# Mutations in a minibinder against an antitoxin Panacea domain

The surface covered by this 70-residue minibinder has three parts. On the target, an antitoxin SocA-like Panacea domain-containing protein, an aromatic patch edged with charged residues receives the binder's first helix. A largely nonpolar stretch formed by several target helices receives the second, and the binder's connecting loop crosses more polar ground between them.

Target sequence: MHDARNIANILVRKAAEDGNTLTPMQLLKLVYIAHGWMLGLYGVPLIRNPIQAWKFGPVIPVLYYSIRQFRDNPVVGEIACEQNDPDLVLVETNLLEQIYAQYGGKSGIALSNLTHKEGSPWDRVFDEERYGVVIPNDIIQEHYAQLAE

Starting binder sequence: MENLSPPERDEEEFAELFELLYARARARGLSTDPNDDNADDSPTGLSTSEIPKAIVELFRERGGDLLPSR

In silico complex, binder last:
């Protein structure tokens, strides 16, 4: 398992290789989607960090706090992370490549729409009267495993 | 809002940014409906509903093997 900030740095570097950038909203959703597909395809989490159901979709708070200063602008520079994560294994690297290829060109709004639609893991737990509601990995895995069928 | 704890204020801060981006998207004629399958800006040309099949083909149906980036 990895820290979401380390996964986000990989995605930022992939975008830079293409001459592109990613905004905070794009990064938050892309890391979540990669985590979901890892659960759905292999039954194992990509990130160790909790994912919460906020008003407009899933958010990884540890990542949000590290990038919110950019607001709606491109994230520039390396996102600081003190976690000594292991190297990515090949399946994780290949998954991030495909998540970037398939989803990385979508706007933050499009990615947000995708991740908070009716029937999504977010929708199943979101409570507009509560803050900080965690989206359990088993609910995320169920959704993405169903997409993989 | 002034009586919100710091984590609760963080959620409201993000919601305010999201509302701004939604308004900008609507002004540009983009869909802000989360259930609209036709809101597609993917560089692969696949709609959001078509992406799962592409992922599964690469990772489950073809043995989950190492394919070059396209």
């Amino acid at each position: 398992m990895h820290d979401a900030r380390n996964i986000a740095n990989i995605l930022v570097r992939k975008a830079a290789e293409d001459g592109n950038t990613l905004t905070p909203m794009q990064l938050l959703k892309l890391v979540y989607i990669a985590h979901g597909w890892m659960l759905g395809l292999y039954g194992v989490p990509l990130i160790r960090n909790p994912i919460q159901a906020w008003k407009f979709g899933p958010v990884i708070p540890v990542l949000y706090y590290s990038i919110r200063q950019f607001r709606d602008n491109p994230v520039v520079g390396e996102i600081a992370c003190e976690q000594n994560d292991p190297d990515l294994v090949l399946v994780e690297t290949n998954l991030l490549e495909q998540i970037y290829a398939q989803y990385g060109g979508k706007s933050g709004i499009a990615l947000s729409n995708l991740t908070h639609k009716e029937g999504s893991p977010w929708d199943r737990v979101f409570d507009e009267e509560r803050y900080g509601v965690v989206i359990p990995n088993d609910i995320i895995q169920e959704h993405y495993a169903q997409l993989a069928e | 809002m002034e009586n919100l704890s710091p984590p609760e204020r963080d959620e409201e801060e993000f919601a305010e940014l999201f509302e701004l981006l939604y308004a900008r998207a609507r002004a540009r004629g983009l869909s802000t409906d989360p259930n609209d399958d036709n809101a597609d800006d993917s560089p692969t040309g696949l709609s959001t509903s078509e992406i799962p099949k592409a992922i599964v083909e690469l990772f489950r149906e073809r043995g989950g093997d190492l394919l070059p980036s396209r």

Every complex described here is a computed model, and every outcome is a prediction rather than a measurement. Each trial makes one mutation in the working design, the best variant so far, and is ranked against it.

## Trial 1: E11M

E11M, in the first helix, is predicted to be harmless but no help. Binder Glu11 lies against target Trp54 and Tyr131 and hydrogen-bonds to Trp54 and the backbone of Gly132. Methionine touches the same residues without those bonds, and binder Glu13 loses its links to target Tyr64 and Arg68. Nonpolar contact may offset the losses. The starting sequence remains the working design.

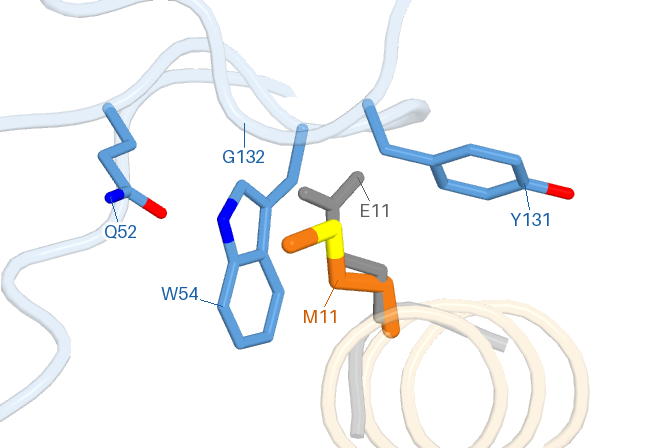
E11M beside target Trp54, Tyr131 and Gly132, with the old side chain gray, the new one orange and target residues blue. Dashes in these pictures mark polar contacts in a single prediction; a bond that most other predictions lack is treated as absent in the text.

## Trial 2: G63F

G63F, in the second helix, is predicted to strengthen binding. Glycine has no side chain and makes no lasting contact, whereas phenylalanine reaches target Leu90, Val91 and Asn94. The ring probably buries nonpolar surface that was left uncovered, and replacing a flexible glycine may also steady the helix. Phe63 enters the working design.

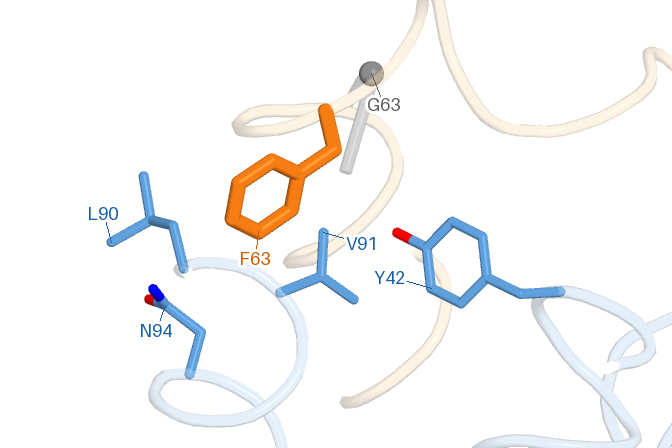
G63F with target Tyr42, Leu90, Val91 and Asn94.

## Trial 3: T48F

With T48F, early in the second helix, the design is more likely to bind, by the model. Threonine hydrogen-bonds to target Lys106 and touches Leu114. Phenylalanine gives up that bond but settles among target Tyr103, Lys106, Ala110, Leu111 and Leu114, while the backbone of binder Leu46 picks up a bond to Lys106. Filling this mostly nonpolar site appears to outweigh contacts lost at binder Leu4 and Pro34. The mutation is kept.

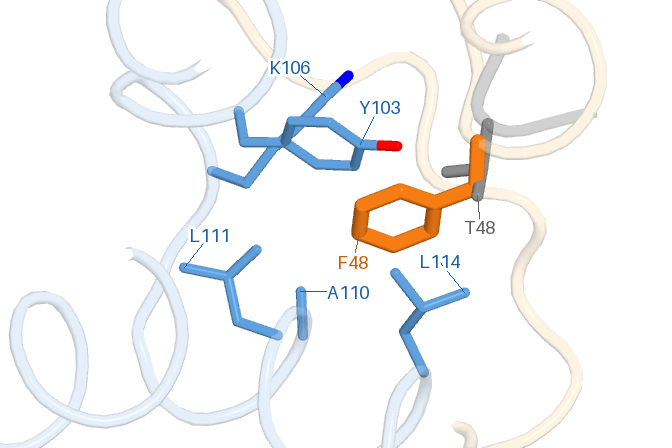
T48F among target Tyr103, Lys106, Ala110, Leu111 and Leu114.

## Trial 4: A15I

A15I, in the first helix, is predicted to weaken binding. Alanine rests against target Phe56, and isoleucine reaches Lys55 as well. Although binder Tyr22 and Pro34 gain contacts, Glu11 loses its hydrogen bonds to target Trp54 and Gly132, and Glu13 loses its bond to target Tyr64. The branched side chain may be too bulky for so close an approach, nudging the helix out of place. Ala15 stays.

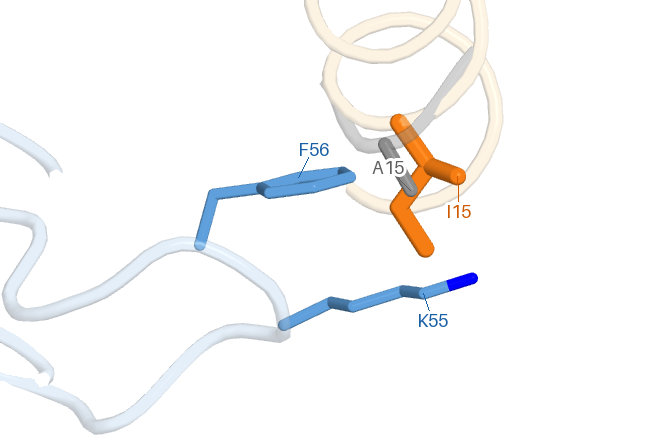
A15I next to target Lys55 and Phe56.

## Trial 5: L46D

The connecting-loop mutation L46D is inferior by the score. Binder Leu46 bonds through its backbone to target Lys106, but aspartate holds no stable contact, and binder Thr44 also lets go of target Gln102. Since aspartate has the same backbone atoms, the likely cause is a change in loop shape, for which new contacts elsewhere do not compensate. Leu46 is retained.

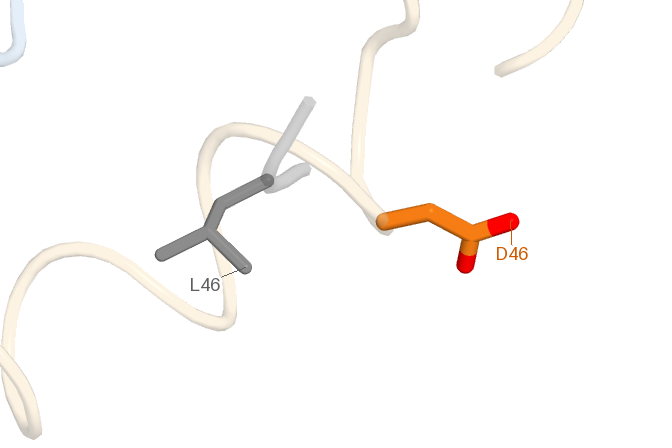
L46D, with the old binder laid onto the new pose and no target residue near enough to draw.

## Trial 6: L66M

L66M, in the binder's tail, leaves predicted binding about the same. Leucine only grazes target Leu41 and Tyr42, and methionine grazes Tyr42. Exchanging similar nonpolar side chains at such a light contact plausibly matters little. The working design keeps Leu66.

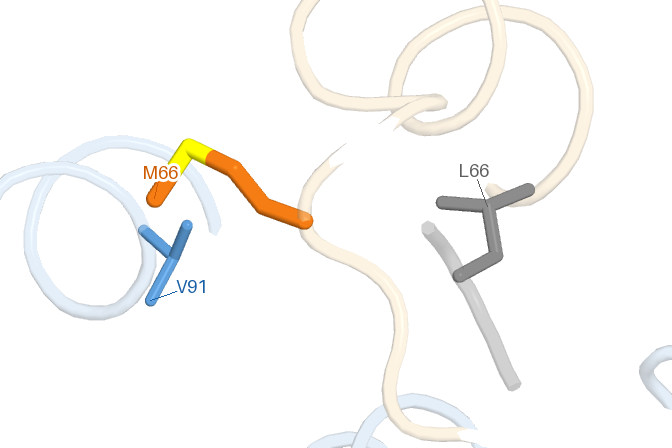
L66M near target Val91, with the old binder superimposed on the new pose.

## Trial 7: D41L

D41L, in the connecting loop, is predicted to be helpful. In the working design, binder Asp41 only brushes target Gly105 and Lys106, and leucine merely brushes Lys106, so its own contacts do not explain the gain. Its neighbours change more: the backbone of binder Ala39 now bonds to Lys106, and binder Asp40 lies against that lysine and bonds to the backbone of target Ser107. The loop may be better seated, despite contacts lost at binder Tyr22 and Thr44. D41L is carried forward with G63F/T48F.

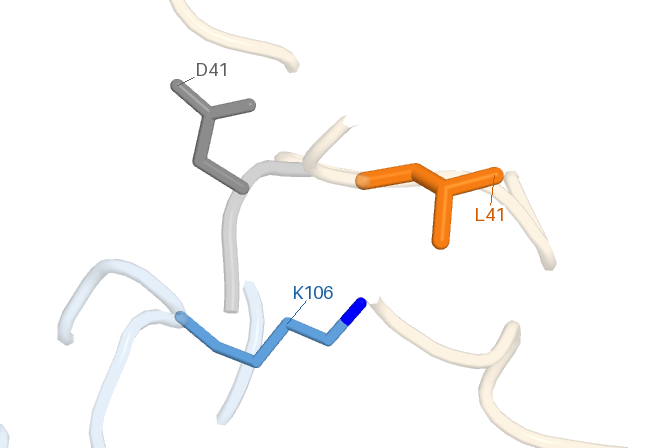
D41L beside target Lys106, with the old binder laid onto the new pose.

## Trial 8: D40A

At the adjacent position, D40A is predicted to weaken binding greatly. Binder Asp40 contacts target Lys106 and hydrogen-bonds to both the backbone and side chain of Ser107. Alanine keeps none of this, and the bond from binder Ala39 to Lys106 disappears too. The carboxylate seems to anchor the loop by accepting hydrogen bonds, which a methyl group cannot do. Asp40 stays.

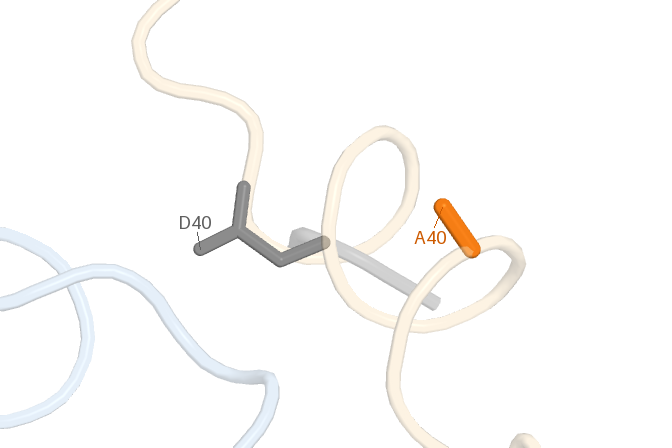
D40A, with the old binder overlaid on the new pose and no target residue within drawing range.

## Trial 9: I51K

I51K, in the second helix, makes the design far less likely to bind, by the model. Isoleucine sits against target Gln102 and Tyr103. With lysine, the binder cannot be placed reliably, so there are no new contacts to interpret. A reasonable inference is that this sheltered position cannot accommodate a charge, especially with target Lys106 nearby. Ile51 is retained.

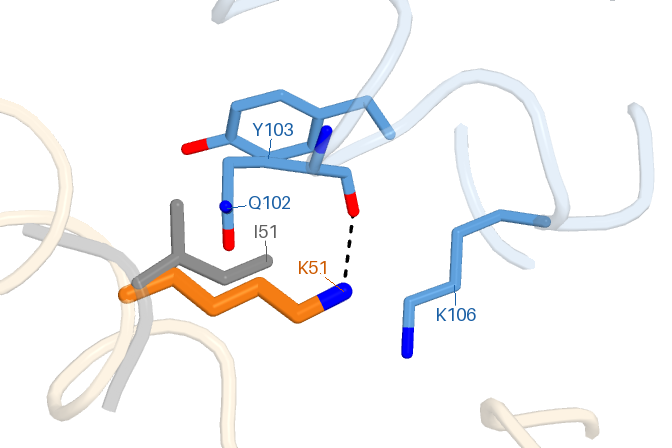
I51K with target Gln102, Tyr103 and Lys106.

## Trial 10: A39L

A39L, in the connecting loop, is predicted to be very harmful. Leucine gains contact with target Ala110 but loses alanine's backbone bond to Lys106, and the backbone bond from binder Thr32 to target Asn113 also goes. The larger side chain probably displaces the loop, trading well-placed hydrogen bonds for modest nonpolar contact. The working design keeps Ala39.

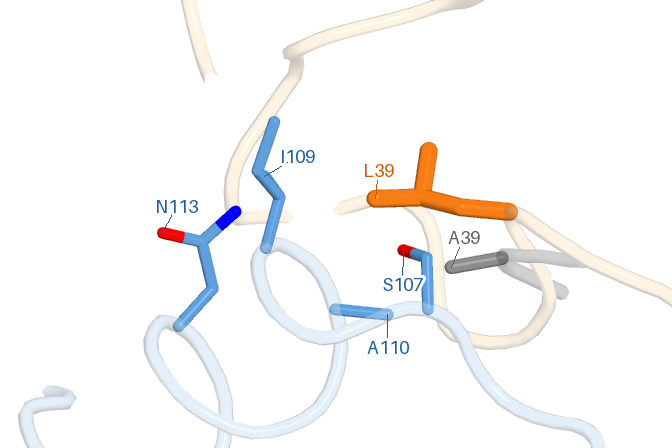
A39L near target Ser107, Ile109, Ala110 and Asn113.

## Trial 11: P68I

Near the end of the tail, P68I is predicted to be neutral. Neither proline nor isoleucine stays in contact with the target, so the new side chain apparently has nothing to cover. The mutation is not kept.

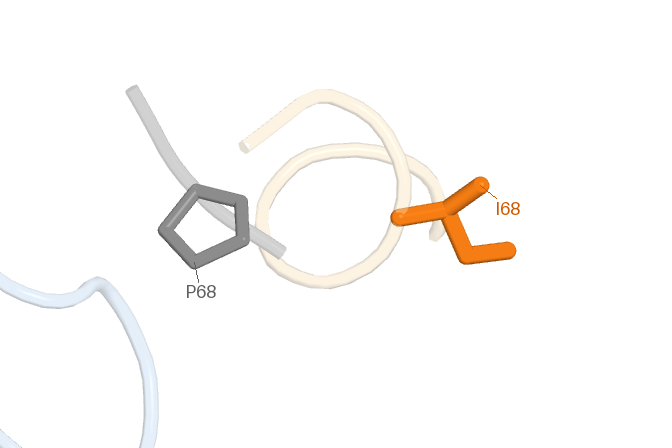
P68I, with the old binder laid onto the new pose and no target residue close enough to show.

## Trial 12: L58Y

By the score, L58Y in the second helix is about level with the working design. Leucine lies against target Gln98. Tyrosine preserves that contact and adds packing and a hydrogen bond with target Asn94. These additions bring no evident benefit, perhaps because the polar groups are equally well satisfied by water. Leu58 stays.

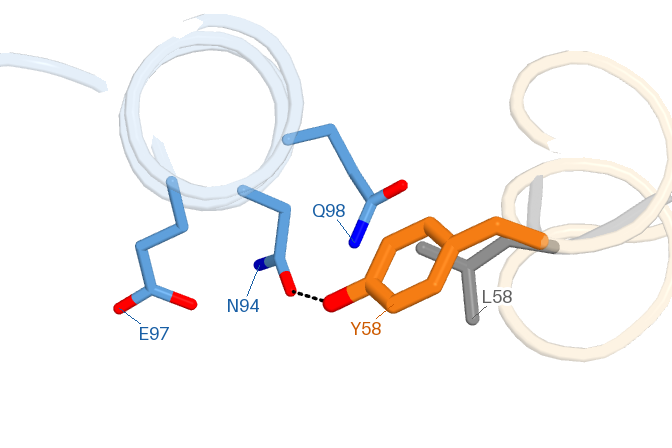
L58Y beside target Asn94, Glu97 and Gln98.

## Trial 13: E11Q

E11Q has little effect on predicted binding. Glutamine preserves the first helix's packing against target Trp54 and Tyr131 but lacks glutamate's hydrogen bonds to Trp54 and Gly132. Together with E11M, this suggests that neither the charge nor those bonds are essential when a long side chain covers the rings. Glu11 is retained.

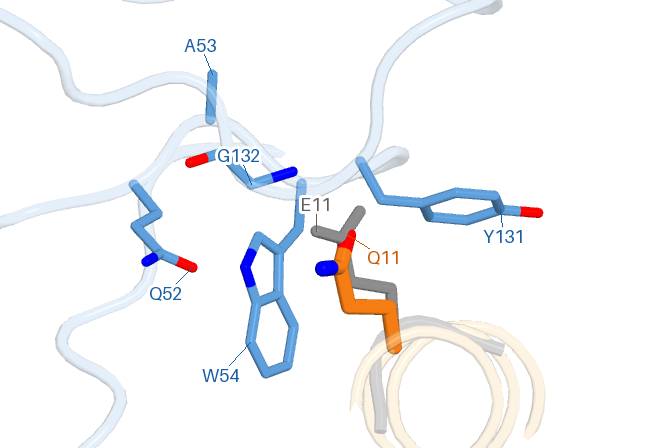
E11Q with target Trp54, Tyr131 and Gly132.

## Trial 14: S69T

The tail mutation S69T is predicted to be harmless, with no gain. Serine has no persistent partner on the target, and threonine's extra methyl group finds none either. The working design is unchanged.

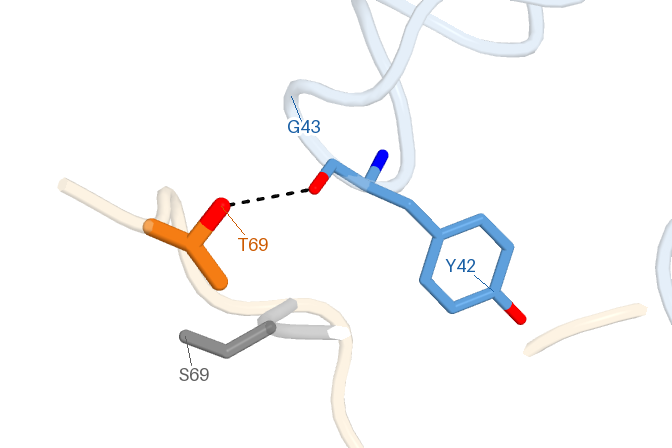
S69T near target Tyr42 and Gly43, with the old binder superimposed on the new pose.

## Trial 15: I55E

I55E, midway along the second helix, is far inferior by the score. Isoleucine presses against target Trp37, whereas the glutamate variant yields no trustworthy model of the complex. As with I51K, the probable cost is removing a charged group from water to occupy a site suited to a hydrocarbon. Ile55 stays.

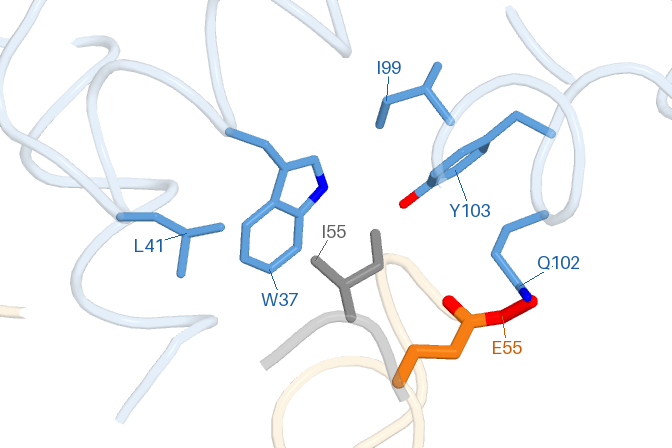
I55E among target Trp37, Leu41, Ile99, Gln102 and Tyr103.

## Trial 16: Y22K

With Y22K, in the first helix, the design is about as likely to bind as before, by the model. Tyrosine and lysine each just skim target Ile109. A charge is presumably tolerated here because it can remain in water at the edge of the interface. Tyr22 is retained.

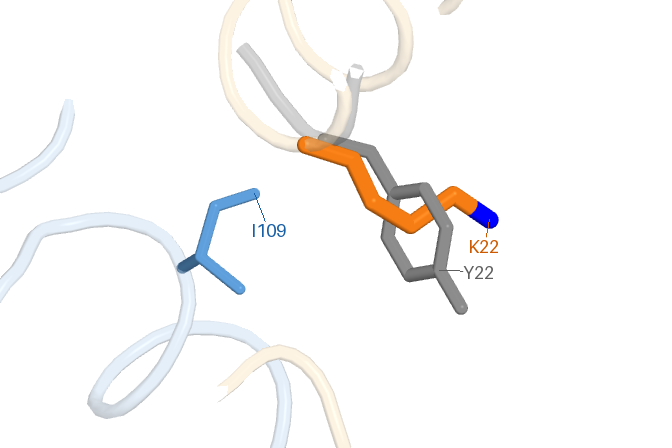
Y22K next to target Ile109.

## Trial 17: L67P

L67P is predicted neither to strengthen nor to weaken binding appreciably. Leucine touches target Leu41, and proline touches the adjacent Tyr42 instead. One small contact seems to substitute for another, and in the tail proline has no helix to disrupt. Leu67 stays.

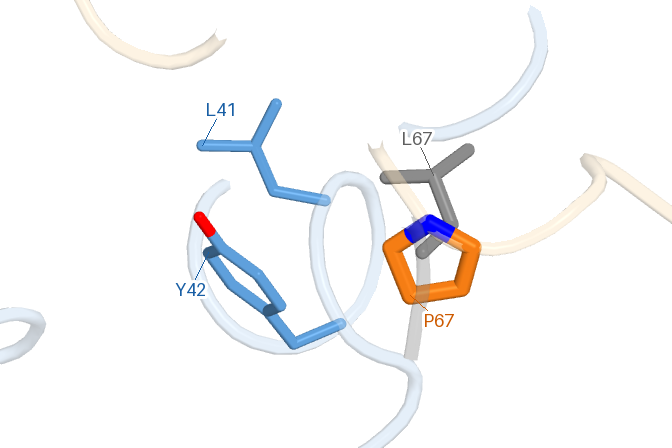
L67P with target Leu41 and Tyr42.

## The final design: D41L/T48F/G63F

The best variant in the series carries D41L/T48F/G63F. It is far superior to the starting design by the score, and its interface is predicted with confidence.

Final binder sequence: MENLSPPERDEEEFAELFELLYARARARGLSTDPNDDNADLSPTGLSFSEIPKAIVELFRERFGDLLPSR

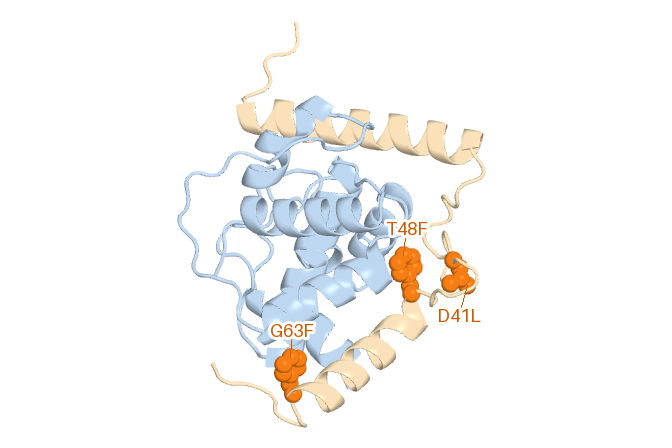
The whole final complex, with the target pale blue, the binder pale orange and the D41L/T48F/G63F side chains as orange spheres.

## What this target wants from a binder

The predictions favor a nonpolar face along the binder's second helix, with an aromatic ring near each end: Phe48 beside target Tyr103 and Leu114, and Phe63 over target Leu90 and Val91. Between them, binder Ile51 and Ile55 are best kept hydrophobic, since the charge tried at each is predicted to be very harmful. Binder Phe59 also packs broadly, though it is untested.

In the connecting loop, the models favor hydrogen bonding to target Lys106 and Ser107. This calls for a small residue at binder position 39, aspartate at 40, and leucine rather than aspartate at 41 and 46.

On the first helix, the untested Phe14 and Phe18 cover the patch around target Met25, Trp54 and Phe56, and a small side chain is preferred at binder position 15. Positions 11, 22, 58 and 66 to 69 tolerate the substitutions tried without predicted gain. The changes to avoid, by these predictions, are charge in the second helix's packing face, added bulk at 15 or 39, and loss of the loop's hydrogen bonds to Lys106 and Ser107.